Interviewer: The target is an Rrf2 family transcriptional regulator from Saganbacteria.

Target sequence: MRFSIKVKYGLQALLELAANYDKKTLKIGEMANKQKIPIRYLEQLLLVLKRRDLVKSVRGKSGGYMLLKRPFEITMLDVVLAFEGAMEFCACSSKVKKKNIVCEVLTEIESCVKEKLSSITLDDMLARDEKSKKLHTYNI

Starting minibinder: MESDPEEFERLLRELVKSGRIKSEEDVYRMLMVDPELDDVFGRMLRRMPIEEFYRFEDELMRKYLQ

In silico complex, binder last:
Amino acid sequence: MRFSIKVKYGLQALLELAANYDKKTLKIGEMANKQKIPIRYLEQLLLVLKRRDLVKSVRGKSGGYMLLKRPFEITMLDVVLAFEGAMEFCACSSKVKKKNIVCEVLTEIESCVKEKLSSITLDDMLARDEKSKKLHTYNI
Amino acid sequence: MESDPEEFERLLRELVKSGRIKSEEDVYRMLMVDPELDDVFGRMLRRMPIEEFYRFEDELMRKYLQ
């Protein structure tokens, strides 16, 4: 089971924007080069994120992209839904009134996955990344 | 049995022929809404050296979209 590569690349771009939240905008070329994403593909990923009100573009000398919401307000579920659409593990949707044990179990798993994704923010991911990069043994 | 690049070219050709893709920008826009096209594109990005991918992409755009 695998998310589309656009979810991976979209998250990589969003994490860079989150790390610079309230500091500076980022130019698309910087993000594409650093993350090794085809620049034209990243352009489309950013347009999707903009339509979902997760990022905005800024014109001018200091122009580029920045988050439209705070890093603690953007969840992994937001990003997955932006690129994958509805997340449904079972074909028996709410329009199917017949209960099916397979669909009940798959829907239960789907709910667990959605709950986990909604519990992880960009801010959480940044904090985990900073923690893993800092090896501190200093006292006083 | 077609390779991922052959599959992508076939899908692109069909979309150009139907008028749903008229420019290079349309290709990238379509990747956001067409799951079949996106899946093949993603497989190529994961499996191809990035330089080979850029060459293929450029050749394909010239061939179909000038």

Designer: Every structure and binding outcome here is a computer prediction rather than a measurement.

Interviewer: What happens with L45W and I50Y in the binder?

Designer: Predicted affinity is lower. The binder's L45, on helix 3, packs against target I5, P38 and Y41, while I50 has no steady contact. The variant has no reliable pose. Two large aromatics may crowd the interface, but neither can be blamed individually.

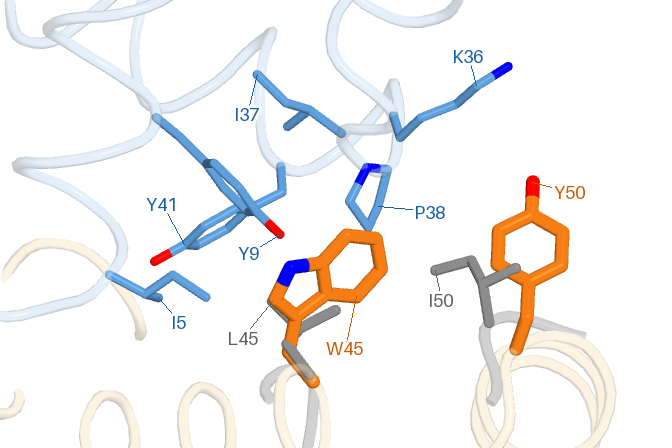
L45W and I50Y laid onto the earlier pose near target I5, P38 and Y41, with old side chains gray, new ones orange and target residues blue. These views use one predicted model apiece and draw its polar contacts as dashes; the text goes by what most predictions agree on, which may be fewer bonds.

Interviewer: And M32E with I50V?

Designer: Predicted binding is reduced, and the placement is uncertain. The binder's M32, on helix 2, lies against target Y41, Q44, L45 and V48. A charge probably suits that largely nonpolar patch poorly, though this variant doesn't separate the swaps.

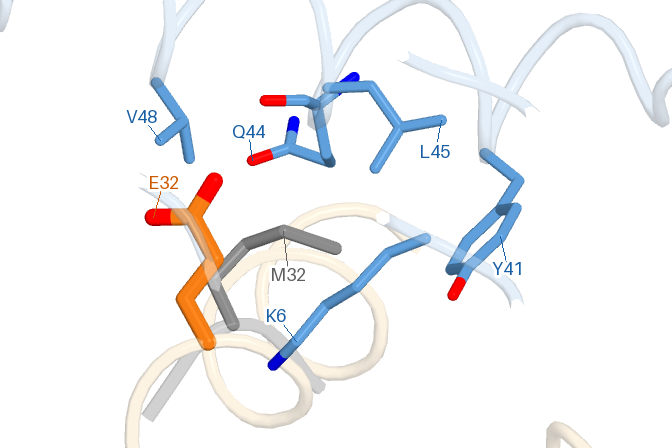
M32E laid onto the earlier pose beside target Y41, Q44, L45 and V48.

Interviewer: What about M32I with L45W?

Designer: Predicted affinity is lower, again without a dependable pose. Both original side chains touch target Y41. Branched isoleucine and bulky tryptophan keep the hydrophobic character, so shape may be the difficulty.

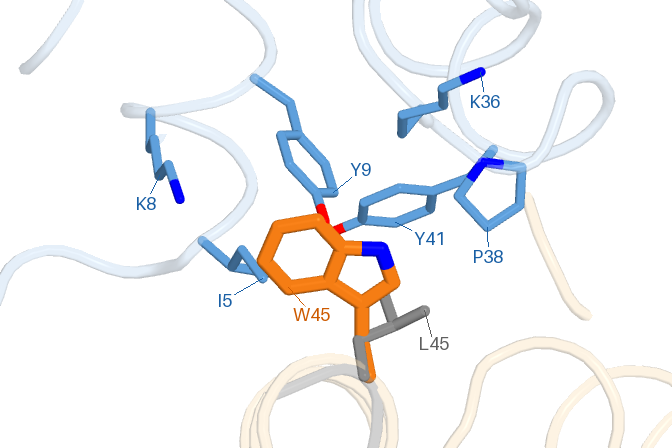
L45W laid onto the earlier pose near target I5, P38 and Y41.

Interviewer: How about L45M with I50V?

Designer: Predicted binding is improved, making this the current lead. The binder's M45 keeps target Y41 and exchanges I5 and P38 for Y9 and I37, while V50, on helix 4, grazes target K36. Binder Y54 gains a hydrogen bond to the target's I37 backbone, and binder D38 loses one to target Y41. Flexible methionine may settle in more easily, but the credit belongs to the pair.

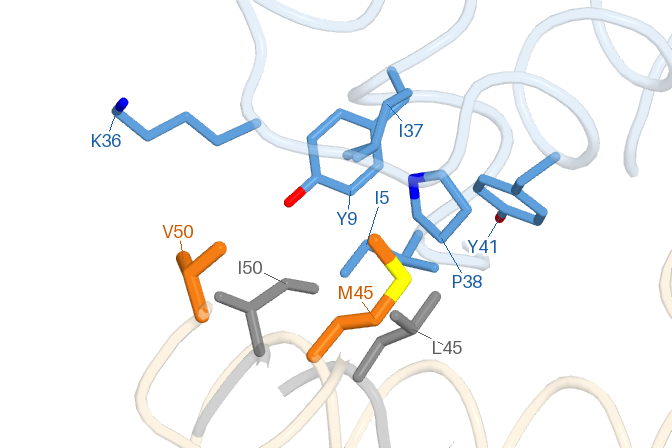
L45M and I50V with target Y9, K36, I37 and Y41.

Interviewer: What does E24N do on top of that?

Designer: Predicted affinity is much higher, and this becomes the current lead. On helix 2, E24 forms a salt bridge with target R40, whereas N24 simply packs against it. Binder F41 gains target I5, and M45 and V50 gain target P38, although contacts with target V48, K6 and Y9 drop away. Perhaps a neutral residue lets the binder seat better.

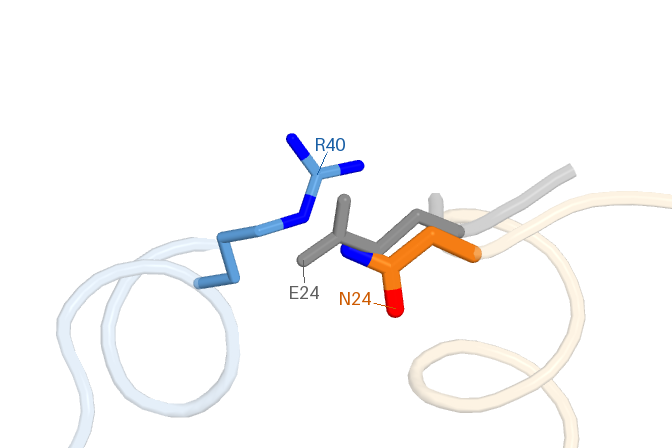
E24N beside target R40.

Interviewer: Suppose N24D and D38N go in together?

Designer: Predicted binding is sharply reduced, with no trustworthy pose. In the current lead, N24 rests on target R40, and D38, on helix 3, hydrogen-bonds to target S4. The swaps move a negative charge from one site to the other, and either could be responsible.

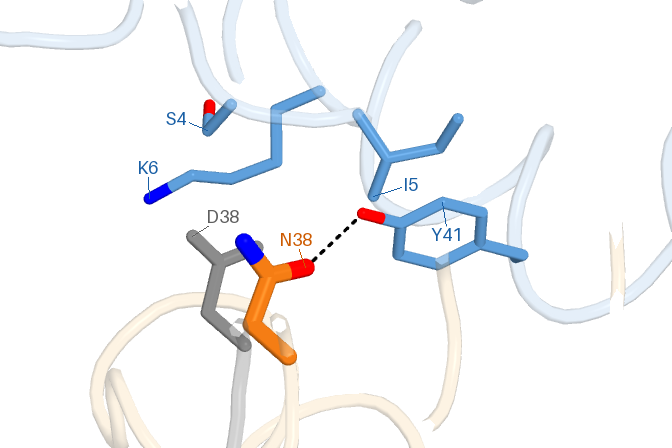
D38N near target S4, K6 and Y41.

Interviewer: And N24D alone?

Designer: Predicted affinity is far lower, even though D24 forms a salt bridge with target R40. Aspartate and asparagine are nearly the same size, which points to the charge. The bridge may not repay the cost of stripping water from the acid.

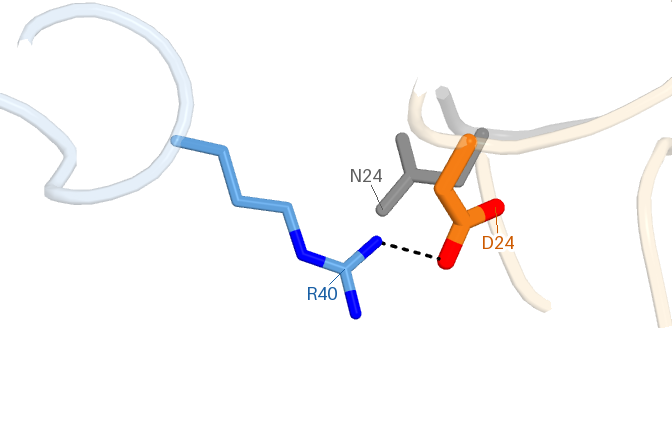
N24D beside target R40.

Interviewer: What comes of M32R?

Designer: A large reduction in predicted binding, and no convincing pose. In the current lead, M32 packs against target K6, Y41, Q44 and L45, and its backbone hydrogen-bonds to K6. Arginine would bring a positive charge near that lysine and into a partly greasy patch, a plausible mismatch.

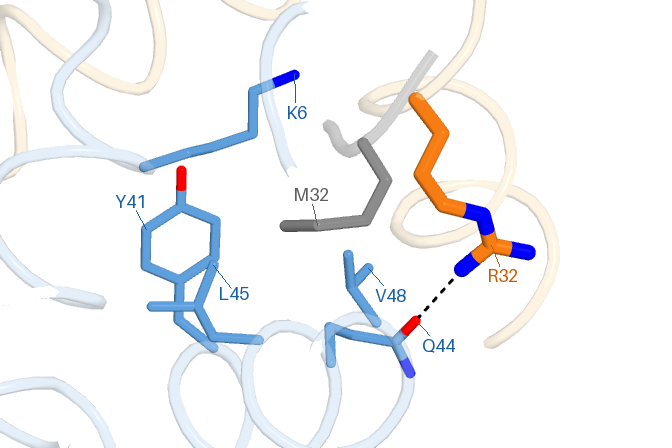
M32R among target K6, Y41, Q44 and L45.

Interviewer: What about Y54V, on helix 4?

Designer: Predicted binding is essentially unchanged, so the current lead stays. Y54 packs on target P38 and hydrogen-bonds to the target's I39 backbone. Valine only brushes P38, while binder V50 picks up target I37. The ring and its hydrogen bond appear dispensable.

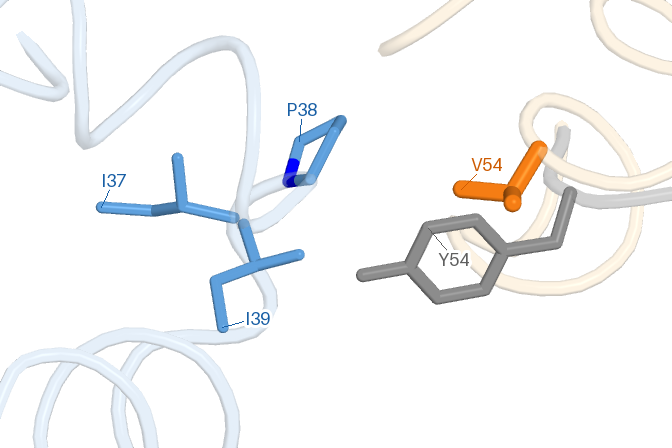
Y54V with target I37, P38 and I39.

Interviewer: And L31Y, on helix 2?

Designer: Predicted affinity is much lower. Both side chains pack against target Y41, and the variant even adds contacts, from binder F41 to target Y9 and P38 and from M45 to target I5. The contacts don't explain the loss.

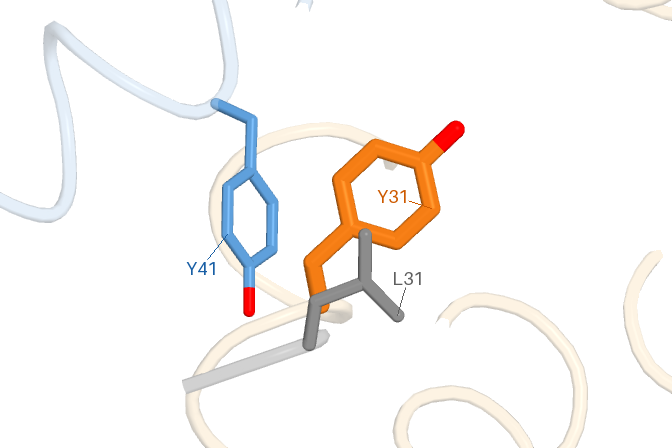
L31Y beside target Y41.

Interviewer: How does D38N fare with R46Q?

Designer: Predicted binding is greatly reduced. N38 gives up the hydrogen bond to target S4, bonding to target Y41 and packing on K6 instead. Q46, on helix 3, removes a like-charge pairing with target R2, but also the packing there, and only skims target I5, K8 and Y9. Binder F41 loses target I5. Any relief from repulsion seems outweighed.

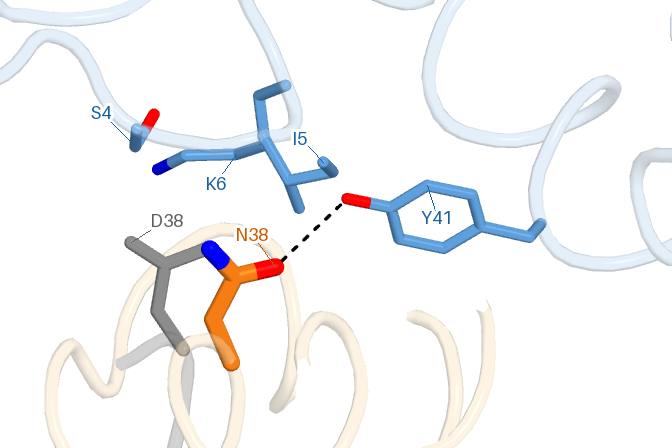
D38N with target S4, K6 and Y41.

Interviewer: What does Y28H do?

Designer: Predicted affinity stays about level, and the swap isn't kept. On helix 2, histidine packs against target R40 and Y41 just as tyrosine does. A smaller ring with polar atoms apparently serves the same purpose.

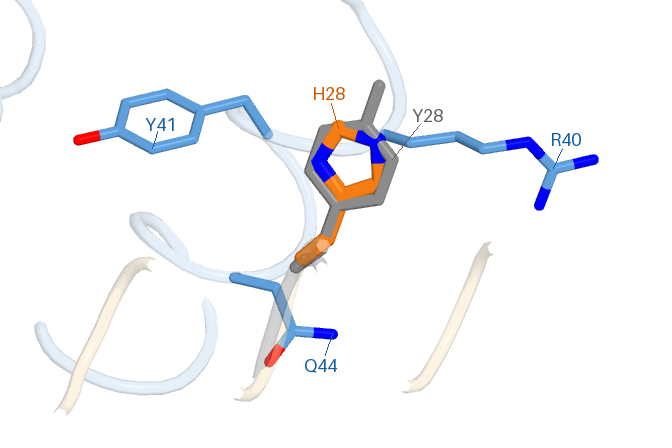
Y28H beside target R40 and Y41.

Interviewer: And D38F with V50W?

Designer: Predicted affinity is far lower, and the binder has no reliable placement. Phenylalanine cannot make D38's hydrogen bond to target S4, and tryptophan may be too large where V50 meets target K36 and P38. Their effects can't be separated.

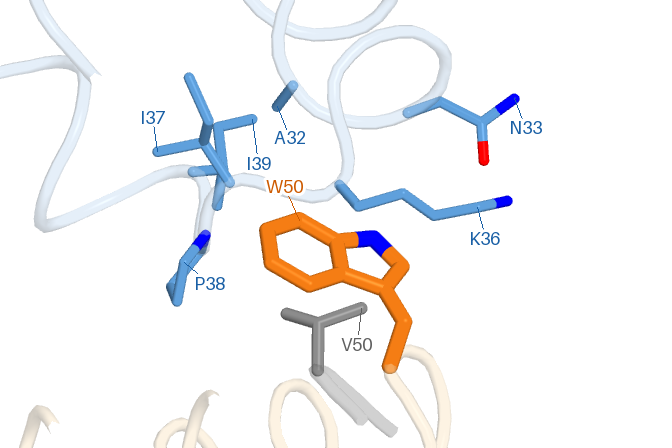
V50W near target K36, I37 and P38.

Interviewer: What about D38Q with V50P?

Designer: Predicted binding is strongly reduced, with the pose uncertain. Glutamine is longer than aspartate and uncharged, which could upset the bond to target S4. Proline could distort helix 4 where it meets target K36 and P38. Either might be enough.

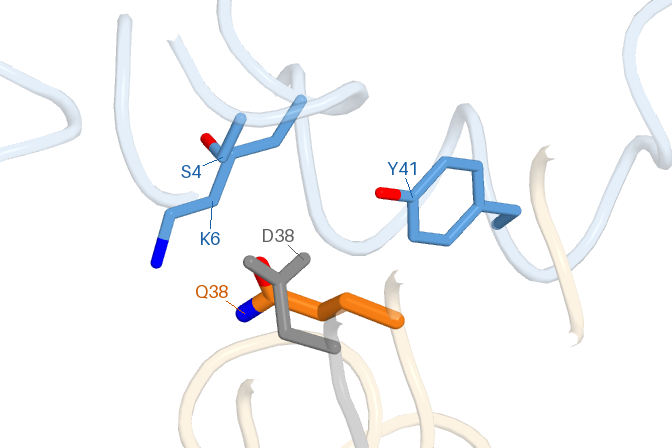
D38Q near target S4, K6 and Y41.

Interviewer: And V50Q by itself?

Designer: Predicted affinity is much lower. Glutamine keeps target K36 and hydrogen-bonds to its backbone, but leaves P38. Binder Y54 loses its bond to target I39 and binder F41 loses target I5, despite gains at target V48 and Y9. A compact nonpolar group against the proline seems worth more than the new bond.

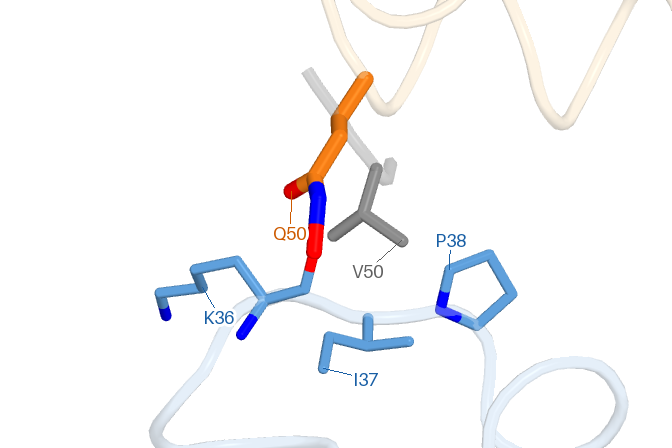
V50Q with target K36, I37 and P38.

Interviewer: What if N24E is paired with V50I?

Designer: Predicted binding is heavily reduced. Both swaps restore starting residues. E24 regains the salt bridge with target R40, and I50 touches target P38 but not K36. Binder M32 regains target V48, while Y54 loses its bond to target I39. This fits the earlier cost of an acid at 24, though isoleucine may contribute.

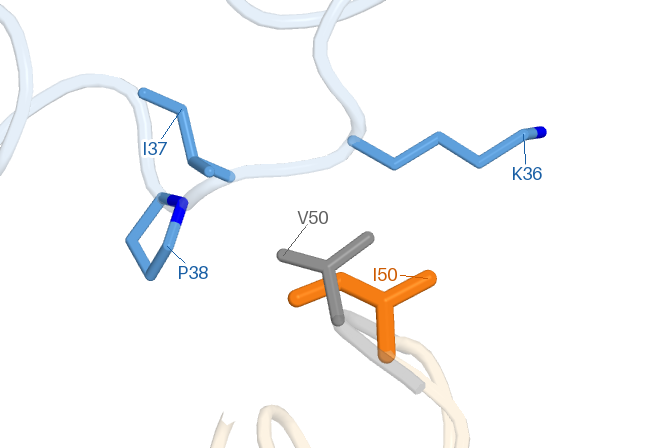
V50I with target K36, I37 and P38.

Interviewer: What about the binder's F41H, on helix 3?

Designer: Predicted affinity is far lower. Phenylalanine contacts target I5 and Y41, whereas histidine keeps only Y41. Binder F53 also loses target P38. Gains elsewhere, including a salt bridge from binder D38 to target K6, don't compensate. This spot probably needs a more hydrophobic ring.

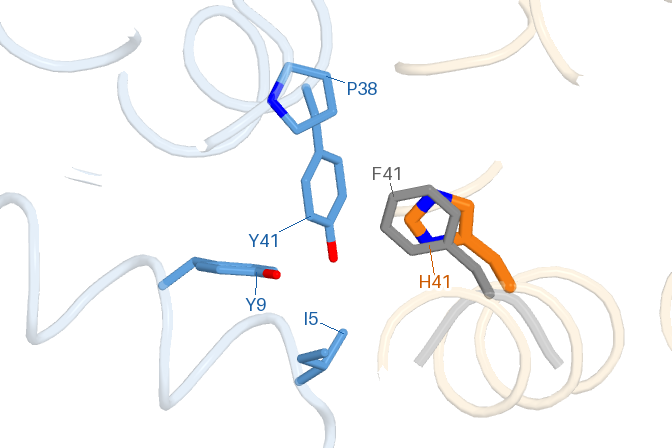
F41H near target I5, P38 and Y41.

Interviewer: And Y28F with Y54F?

Designer: Predicted binding is greatly reduced, with no credible pose. Each swap removes a hydroxyl, from Y28 beside target R40 and Y41, and from Y54, which bonds to the target's I39 backbone. Since valine is tolerated at 54, position 28 is the likelier cause, but neither swap is tested alone.

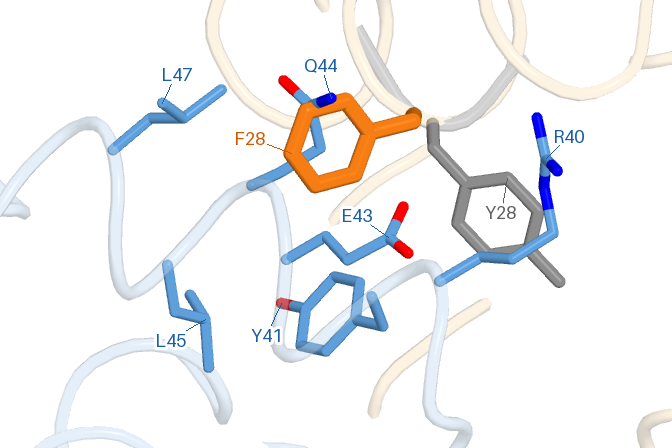
Y28F laid onto the earlier pose near target R40, Y41 and Q44.

Interviewer: Which design comes out best overall?

Designer: The one carrying E24N, L45M and I50V. Its predicted affinity is much higher than the starting design's, and its interface is modelled with confidence.

Final sequence: MESDPEEFERLLRELVKSGRIKSNEDVYRMLMVDPELDDVFGRMMRRMPVEEFYRFEDELMRKYLQ

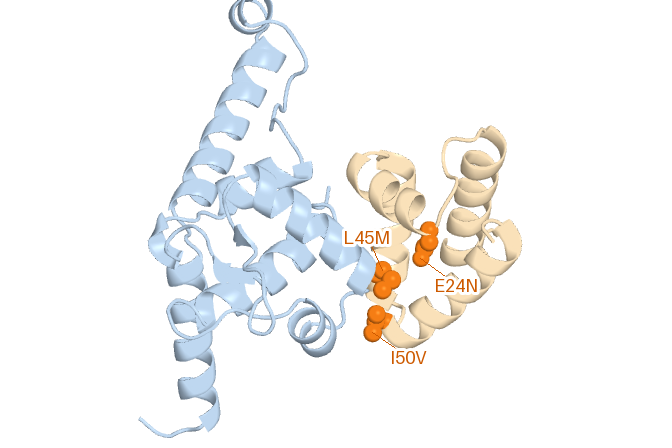
The whole final complex, with the target pale blue, the binder pale orange and side chains that differ from the start as orange spheres.

Interviewer: So what does this target want from a binder?

Designer: The predictions favor hydrophobic packing around target Y41 and P38. Binder L31, M32 and F41 surround Y41, with F41 also reaching target I5. Binder M45, V50, F53 and Y54 cover P38, with methionine and compact valine favored as a pair, and 54 accepting something smaller. Beside target R40, they favor neutral asparagine at 24 and either tyrosine or histidine at 28. D38, bonded to target S4, is worth keeping, although it is only ever replaced alongside another swap.

They disfavor acids at 24, charge at 32, tyrosine at 31, histidine at 41 and glutamine at 50. Large aromatics at 45 or 50 also look risky, on evidence from paired swaps. An extra salt bridge or hydrogen bond here is no guarantee of better predicted binding.